# Shaping a minibinder for YfcG

A histidine sits on a helix in the GST N-terminal domain of YfcG, a disulfide-bond oxidoreductase from Escherichia coli. Its ring offers both a packing surface and hydrogen bonds, within a site that also has hydrophobic patches and a cluster of glutamates.

Target sequence: MIDLYFAPTPNGHKITLFLEEAELDYRLIKVDLGKGGQFRPEFLRISPNNKIPAIVDHSPADGGEPLSLFESGAILLYLAEKTGLFL

Starting minibinder, 94 residues: GSIVRVIEREVIKVKRGEATRRSALDFFRELEEQIRREERDPRLRKHLLKIVKAARREYEAGVSIAEALRAILFFMKEAGVGPRELEALLRYLN

Folding the sequences together gives this model.
């Protein structure tokens, strides 16, 4: 299960489309930028620089603890490696 | 193409302030149906259906229909679906 924290930006849309193409289970969590959602403590634990998109992967390939990651390019590389799909 | 016409109708509803939750949900279903009828290349068809499903998931998570349409227009134009027409619609919607 992957949680995707996003706003409707080109970078956010790319992640959602990749998750669909990879047929991964995911949950969408819209971050309300207009109400400062990116600064809430629960989000800052995932993305300390208050950046979106960000993910939490609850089932990382190495079987370890949930992995949080931000930066759309880093997210796409992580997902491509996990699934074997190229961007 | 009829795919472009389905998209155009919802874009016009949005610009006129006539789009509703019902029209948005009908739009996603109608667009999927038209893609299945019109696009014969199974690889491209699958990709277009994924574009629509991703946009619908975002809409259901609270994205506006206008924002969902922008995503659809951008990715389908890049996929080669009526790129001149979809570019014009994207400009009109923005």
């Amino acid at each position: 299960m992957i949680d995707l924290y996003f706003a409707p930006t080109p970078n956010g849309h790319k992640i959602t489309l990749f998750l669909e193409e990879a047929e991964l289970d995911y949950r969408l969590i819209k971050v309300d930028l207009g109400k400062g959602g990116q600064f809430r403590p629960e989000f800052l634990r995932i993305s300390p620089n208050n950046k979106i998109p960000a993910i939490v992967d609850h089932s990382p390939a190495d079987g370890g603890e949930p992995l949080s990651l931000f930066e759309s390019g880093a997210i796409l590389l992580y997902l491509a490696e996990k699934t074997g799909l190229f961007l | 193409g009829s795919i472009v016409r389905v998209i155009e109708r919802e874009v016009i509803k949005v610009k006129r302030g006539e789009a509703t939750r019902r029209s948005a949900l009908d739009f996603f279903r109608e667009l999927e149906e038209q893609i299945r009828r019109e696009e014969r290349d199974p690889r491209l068809r699958k990709h277009l259906l994924k574009i629509v499903k991703a946009a619908r998931r975002e809409y259901e998570a609270g994205v506006s229909i206008a924002e969902a349409l922008r995503a659809i227009l951008f990715f389908m134009k890049e996929a080669g679906v009526g790129p001149r027409e979809l570019e014009a619609l994207l400009r009109y919607l923005n």

Binder Glu58, on helix 3, hydrogen-bonds to this histidine, target His13, and to target Thr16. Basic residues on that binder helix face target Glu20, Glu21 and Glu23, while the following loop and helix 4 add packing.

All structures and binding effects here come from computation, not measurement. Each candidate is made from, and compared with, the best design so far, called the reference. Residues belong to the binder unless marked as the target's.

## Candidate 1

If p.Lys50Arg is introduced, the predicted verdict for binding is impairment. On helix 3, arginine keeps lysine's contacts with the target glutamates and adds a salt bridge to target Glu21. However, Lys46 loses its bridge to target Glu23, and Ala54 its packing against target Leu17 and Glu20, which may outweigh the gain.

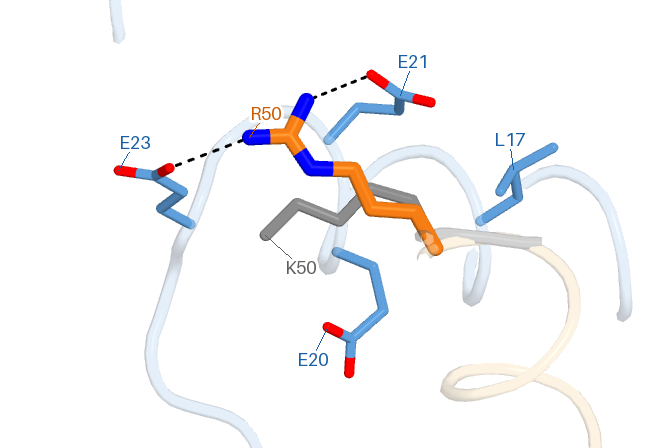
The p.Lys50Arg replacement near target Glu20, Glu21 and Glu23, with the old side chain gray, the new one orange and target residues blue. Dashes in these pictures mark polar contacts in a single prediction; the text goes by what most predictions agree on, which may be fewer bonds.

## Candidate 2

Variant p.Lys50Phe + p.Glu58Gln + p.Phe75Leu shows a large loss in computed affinity. In the reference, Lys50 pairs with target Glu23, Glu58 bonds to target His13 and Thr16, and Phe75 on helix 4 covers target His13, Lys14 and Leu17. The variant cannot be placed reliably, so contacts cannot apportion the blame.

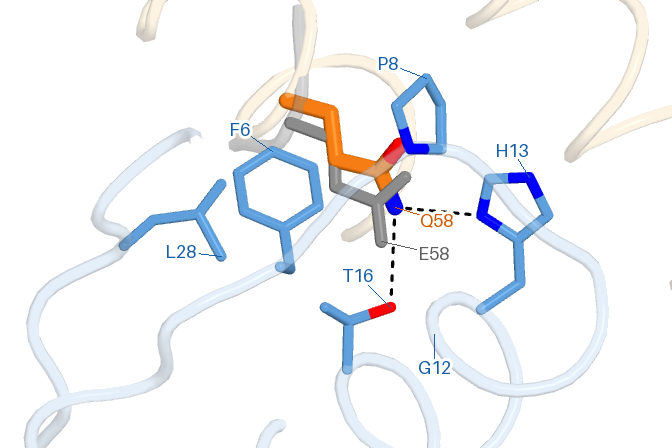
The p.Glu58Gln replacement with target Phe6, His13 and Thr16.

## Candidate 3

When introduced, p.Ile7Leu + p.Glu58Val + p.Val63Phe is predicted to impair binding. Position 7, on helix 1, makes no lasting target contact, and Phe63 keeps the loop's contacts with target Phe6, Pro8 and Lys30. Val58 cannot make glutamate's hydrogen bonds and leaves target Thr16 and Leu28, a possible cause that is not isolated here.

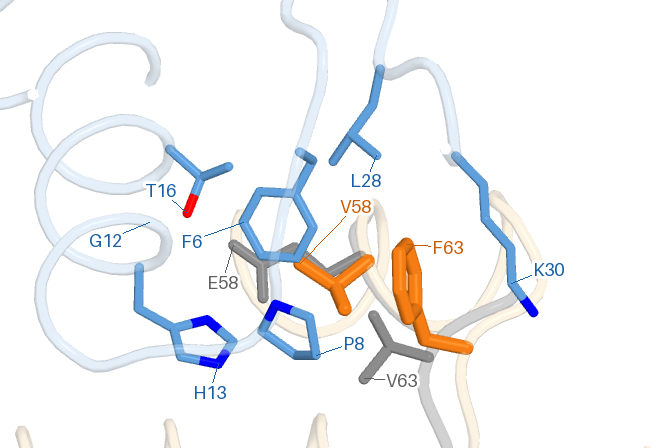
The p.Glu58Val + p.Val63Phe replacements with target Phe6, Pro8, His13 and Lys30.

## Candidate 4

With p.Glu58Asn + p.Val63Tyr + p.Phe75Leu, the binder is expected to hold the target far less firmly. The partner of target His13 and Thr16 becomes shorter and neutral, the loop gains a ring, and helix 4 loses one. No dependable model of the complex emerges to show which matters.

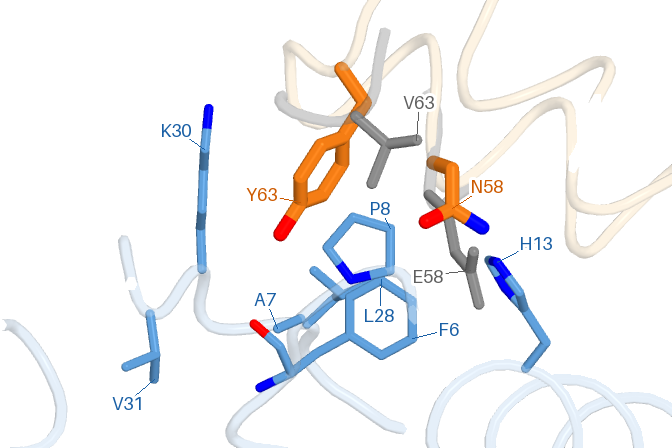
The p.Glu58Asn + p.Val63Tyr replacements near target Phe6, Pro8 and His13.

## Candidate 5

If p.Glu32Arg + p.Glu67Asp is introduced, the predicted verdict is slight improvement. Position 32, on helix 2, has no steady target partner, and the shorter Asp67 on helix 4 rests against target Pro8 as glutamate does. The contacts do not explain the gain. This candidate becomes the reference.

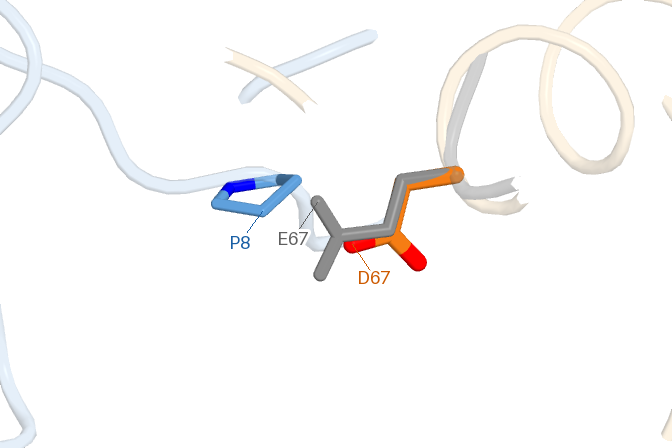
The p.Glu67Asp replacement beside target Pro8.

## Candidate 6

Variant p.Lys53Arg + p.Glu58Val + p.Val63Ala shows essentially no change in computed affinity, and is not kept. Arg53 preserves helix 3's salt bridge to target Glu20. Val58 loses the hydrogen bonds but still touches target Phe6, His13 and Thr16, while Ala63 reaches only target Phe6. New links, from Lys50 to target Glu21 and from the Gly62 backbone to target Lys30, may compensate.

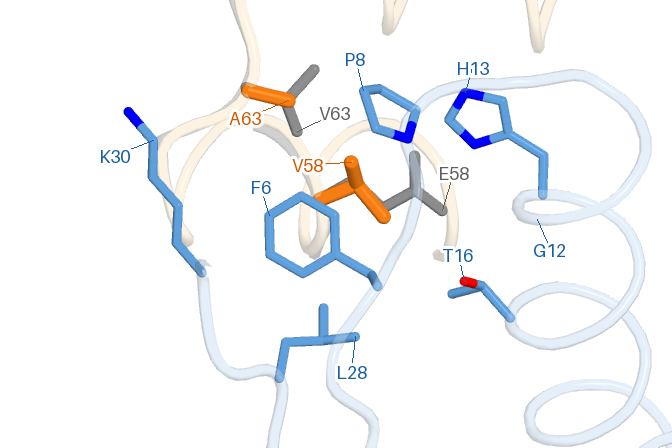
The p.Glu58Val + p.Val63Ala replacements with target Phe6, His13, Thr16 and Lys30.

## Candidate 7

When introduced, p.Gly1Met + p.Arg40Ser has no appreciable effect on modelled binding. Neither loop position engages the target steadily, before or after, and the reference stands.

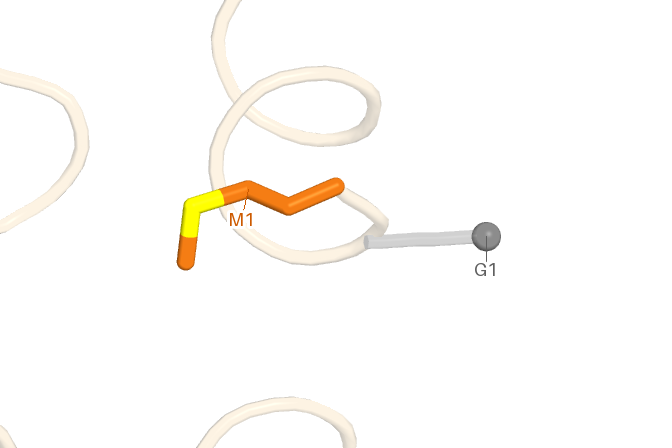
The p.Gly1Met replacement, with the old binder overlaid on the new pose and no target residue close enough to draw.

## Candidate 8

With p.Lys46Arg + p.Lys50His + p.Phe75Leu, the binder is predicted to hold the target more firmly. Positions 46 and 50 give up their salt bridges to target Glu23, although His50 still lies against target Glu20 and Glu21. Leu75 keeps target His13 and Leu17 but releases target Lys14, while neighbouring Phe74 now settles onto target Pro10 and Lys14.

The smaller leucine may make room for that ring, but no replacement can be credited alone, and Leu75 also appears in the poorly faring candidates 2 and 4. All three replacements enter the reference.

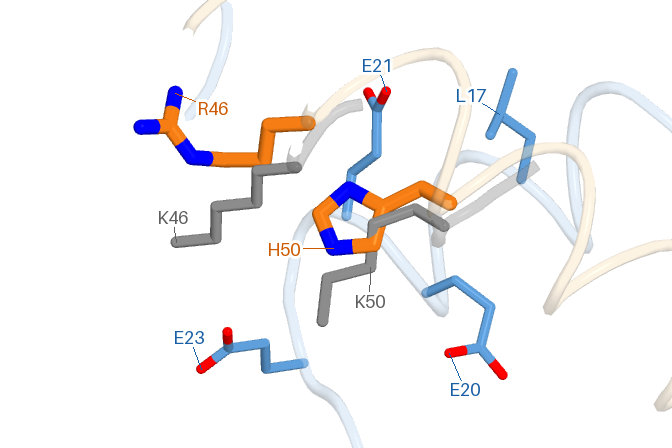
The p.Lys46Arg + p.Lys50His replacements near target Glu20, Glu21 and Glu23.

## Candidate 9

If p.Arg40Ser + p.Glu58Val is introduced, the predicted verdict is severe impairment. Position 40 remains out of steady contact. Val58 loses the hydrogen bonds and retains only target Phe6, while Ala61 leaves target Phe6 and Leu28. New contacts at positions 46, 47 and 50 apparently cannot compensate. Valine keeps more packing in candidate 6, so its cost probably depends on its surroundings.

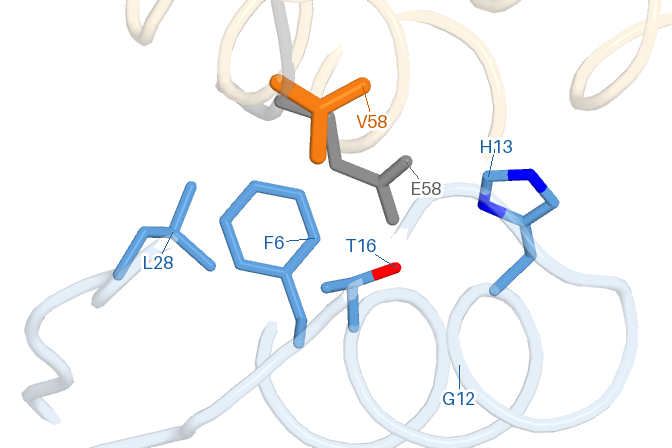
The p.Glu58Val replacement with target Phe6, His13, Thr16 and Leu28.

## Candidate 10

Variant p.His50Arg + p.Ala71Val + p.Phe74Asp shows a large loss in computed affinity. Arg50 trades packing against target Glu20 for a bridge to target Glu23, and Val71 on helix 4 touches target His13 as alanine does. Asp74 forfeits the ring's contacts with target Pro10 and Lys14, and Leu75 leaves target Leu17. Lost hydrophobic packing is a plausible cause.

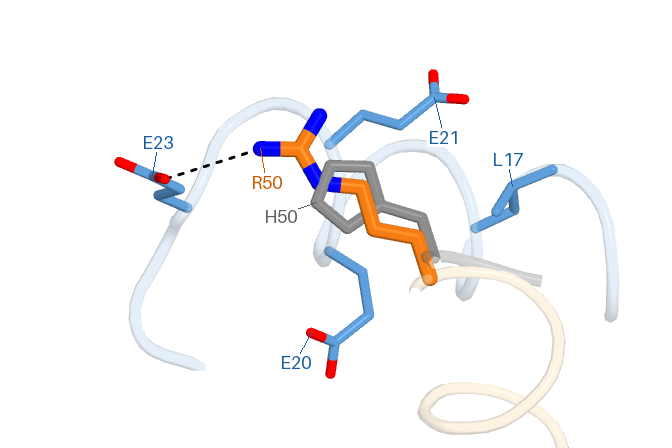
The p.His50Arg replacement near target Glu20, Glu21 and Glu23.

## Candidate 11

When introduced alone, p.His50Arg leaves predicted binding about the same, and the reference stands. Arginine keeps the packing against target Glu20 and Glu21 and adds a bridge to target Glu23, without evident benefit. This points to position 71, 74 or both for the previous candidate's loss.

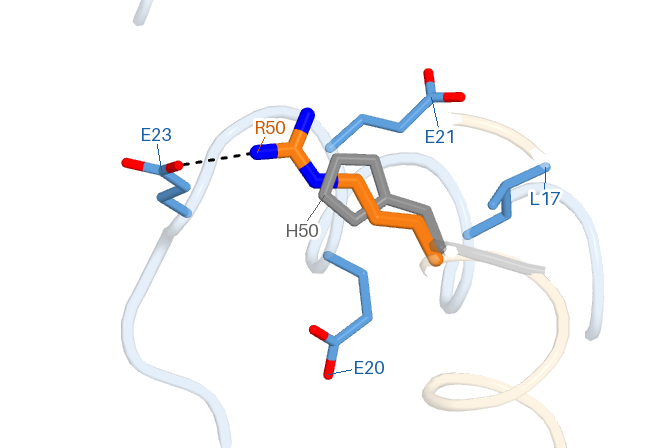
The p.His50Arg replacement with target Leu17, Glu20, Glu21 and Glu23.

## Candidate 12

With p.His50Val + p.Val63Asn, the binder is expected to hold the target less firmly. Val50 adds contact with target Leu17, but Asn63 lets go of target Pro8, keeping only target Phe6. Hydrogen bonds from His47 to target Glu21 and from Arg57 to target Tyr26 also disappear. Either replacement could be responsible.

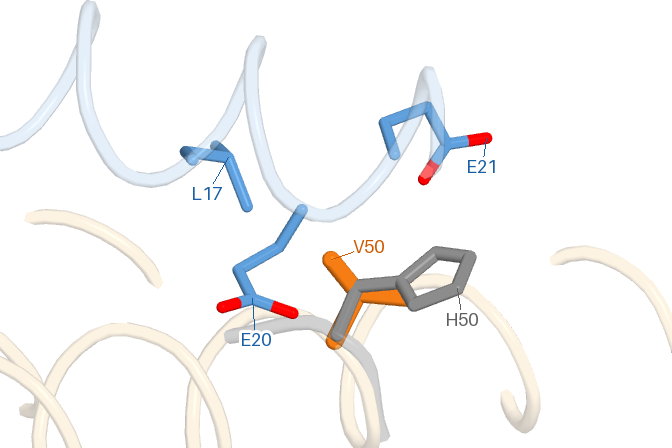
The p.His50Val replacement with target Leu17, Glu20 and Glu21.

## Candidate 13

If p.Val63Thr is introduced, the predicted verdict is improvement. In the current reference, valine touches target Phe6 and Pro8. Threonine also reaches target Lys30, and His50 gains a hydrogen bond to target Glu21. Threonine keeps valine's branched shape but carries a hydroxyl, which may suit a hydrophobic patch bordered by lysine. This candidate becomes the reference.

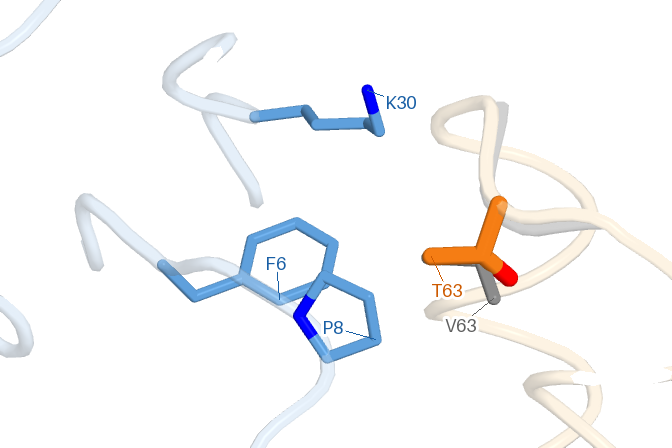
The p.Val63Thr replacement with target Phe6, Pro8 and Lys30.

## Candidate 14

Variant p.Glu10Met shows a loss in computed affinity. Neither side chain makes lasting target contact from helix 1. A salt bridge that Arg46 forms with target Glu23 in the current reference disappears, but the contacts do not reveal why.

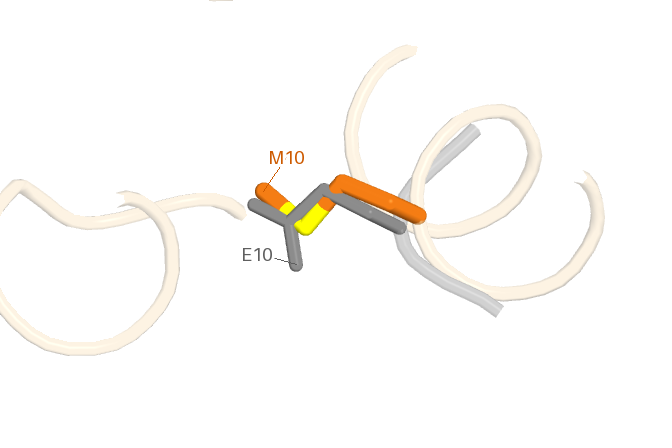
The p.Glu10Met replacement, with no target residue close enough to draw.

## Candidate 15

When introduced, p.Glu58Asp is predicted to impair binding severely. Glutamate bonds to target His13 and Thr16 while lying against target Phe6 and Leu28; with aspartate, no reliable binding arrangement emerges. The charge is the same but the side chain is a methylene shorter, suggesting that reach matters.

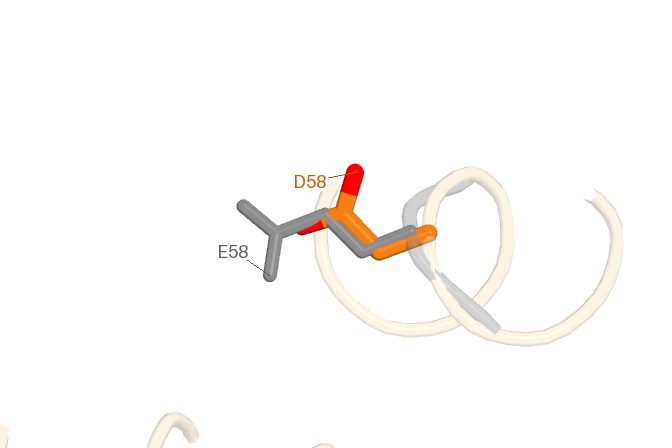
The p.Glu58Asp replacement, with the old binder overlaid on the new pose and no target residue close enough to draw.

## Candidate 16

With p.Phe74Lys, the binder is predicted to hold the target far less firmly. The ring covers target Pro10 and Lys14, whereas lysine only grazes that proline. Leu75 also leaves target His13, and His50 loses its hydrogen bond to target Glu21. As with aspartate in candidate 10, a charged side chain seems a poor substitute for a broad nonpolar face.

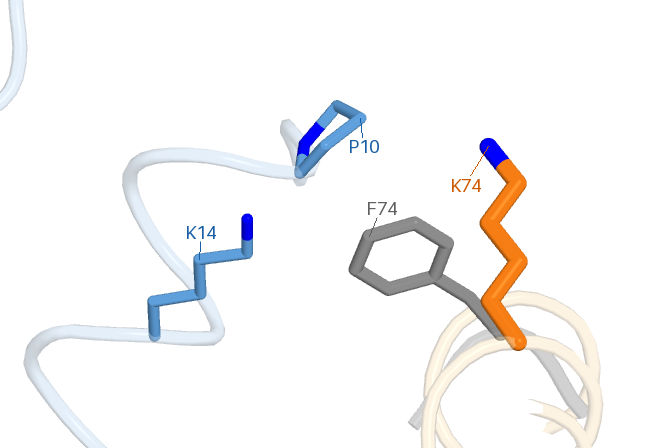
The p.Phe74Lys replacement with target Pro10 and Lys14.

## What YfcG wants from a binder

The best design is candidate 13, predicted to bind far better than the start, with a confidently modelled interface. It carries p.Glu32Arg + p.Lys46Arg + p.Lys50His + p.Val63Thr + p.Glu67Asp + p.Phe75Leu.

Final sequence: GSIVRVIEREVIKVKRGEATRRSALDFFRELREQIRREERDPRLRRHLLHIVKAARREYEAGTSIADALRAILFLMKEAGVGPRELEALLRYLN

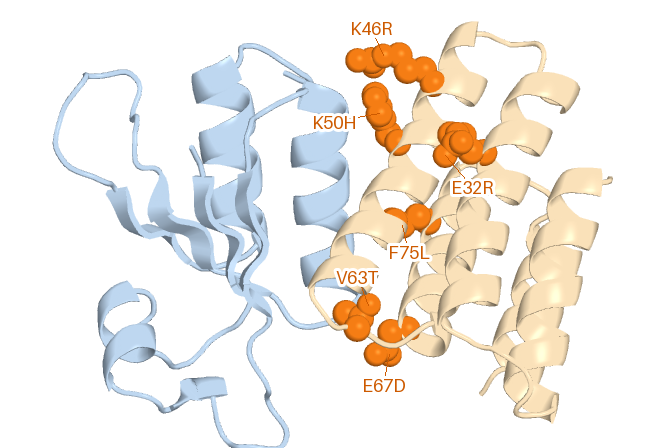
The final complex, with the target pale blue, the binder pale orange and side chains that differ from the start as orange spheres.

The predictions favor glutamate at position 58, long enough to hydrogen-bond to target His13 and Thr16 while packing against target Phe6 and Leu28. They favor compact, branched threonine at 63, and hydrophobic Phe74 and Leu75 along target Pro10, His13, Lys14 and Leu17. The target's glutamate cluster is met by basic Arg46, Lys53 and Arg57 and by hydrogen-bonding His47 and His50.

The predictions argue against shortening Glu58, since valine is tolerated in only one combination and aspartate alone is very costly. They also disfavor a charge at 74 and, for unclear reasons, methionine at 10. Extra salt bridges from arginine at 50 bring no predicted gain, so a new contact is best judged together with whatever its neighbours lose.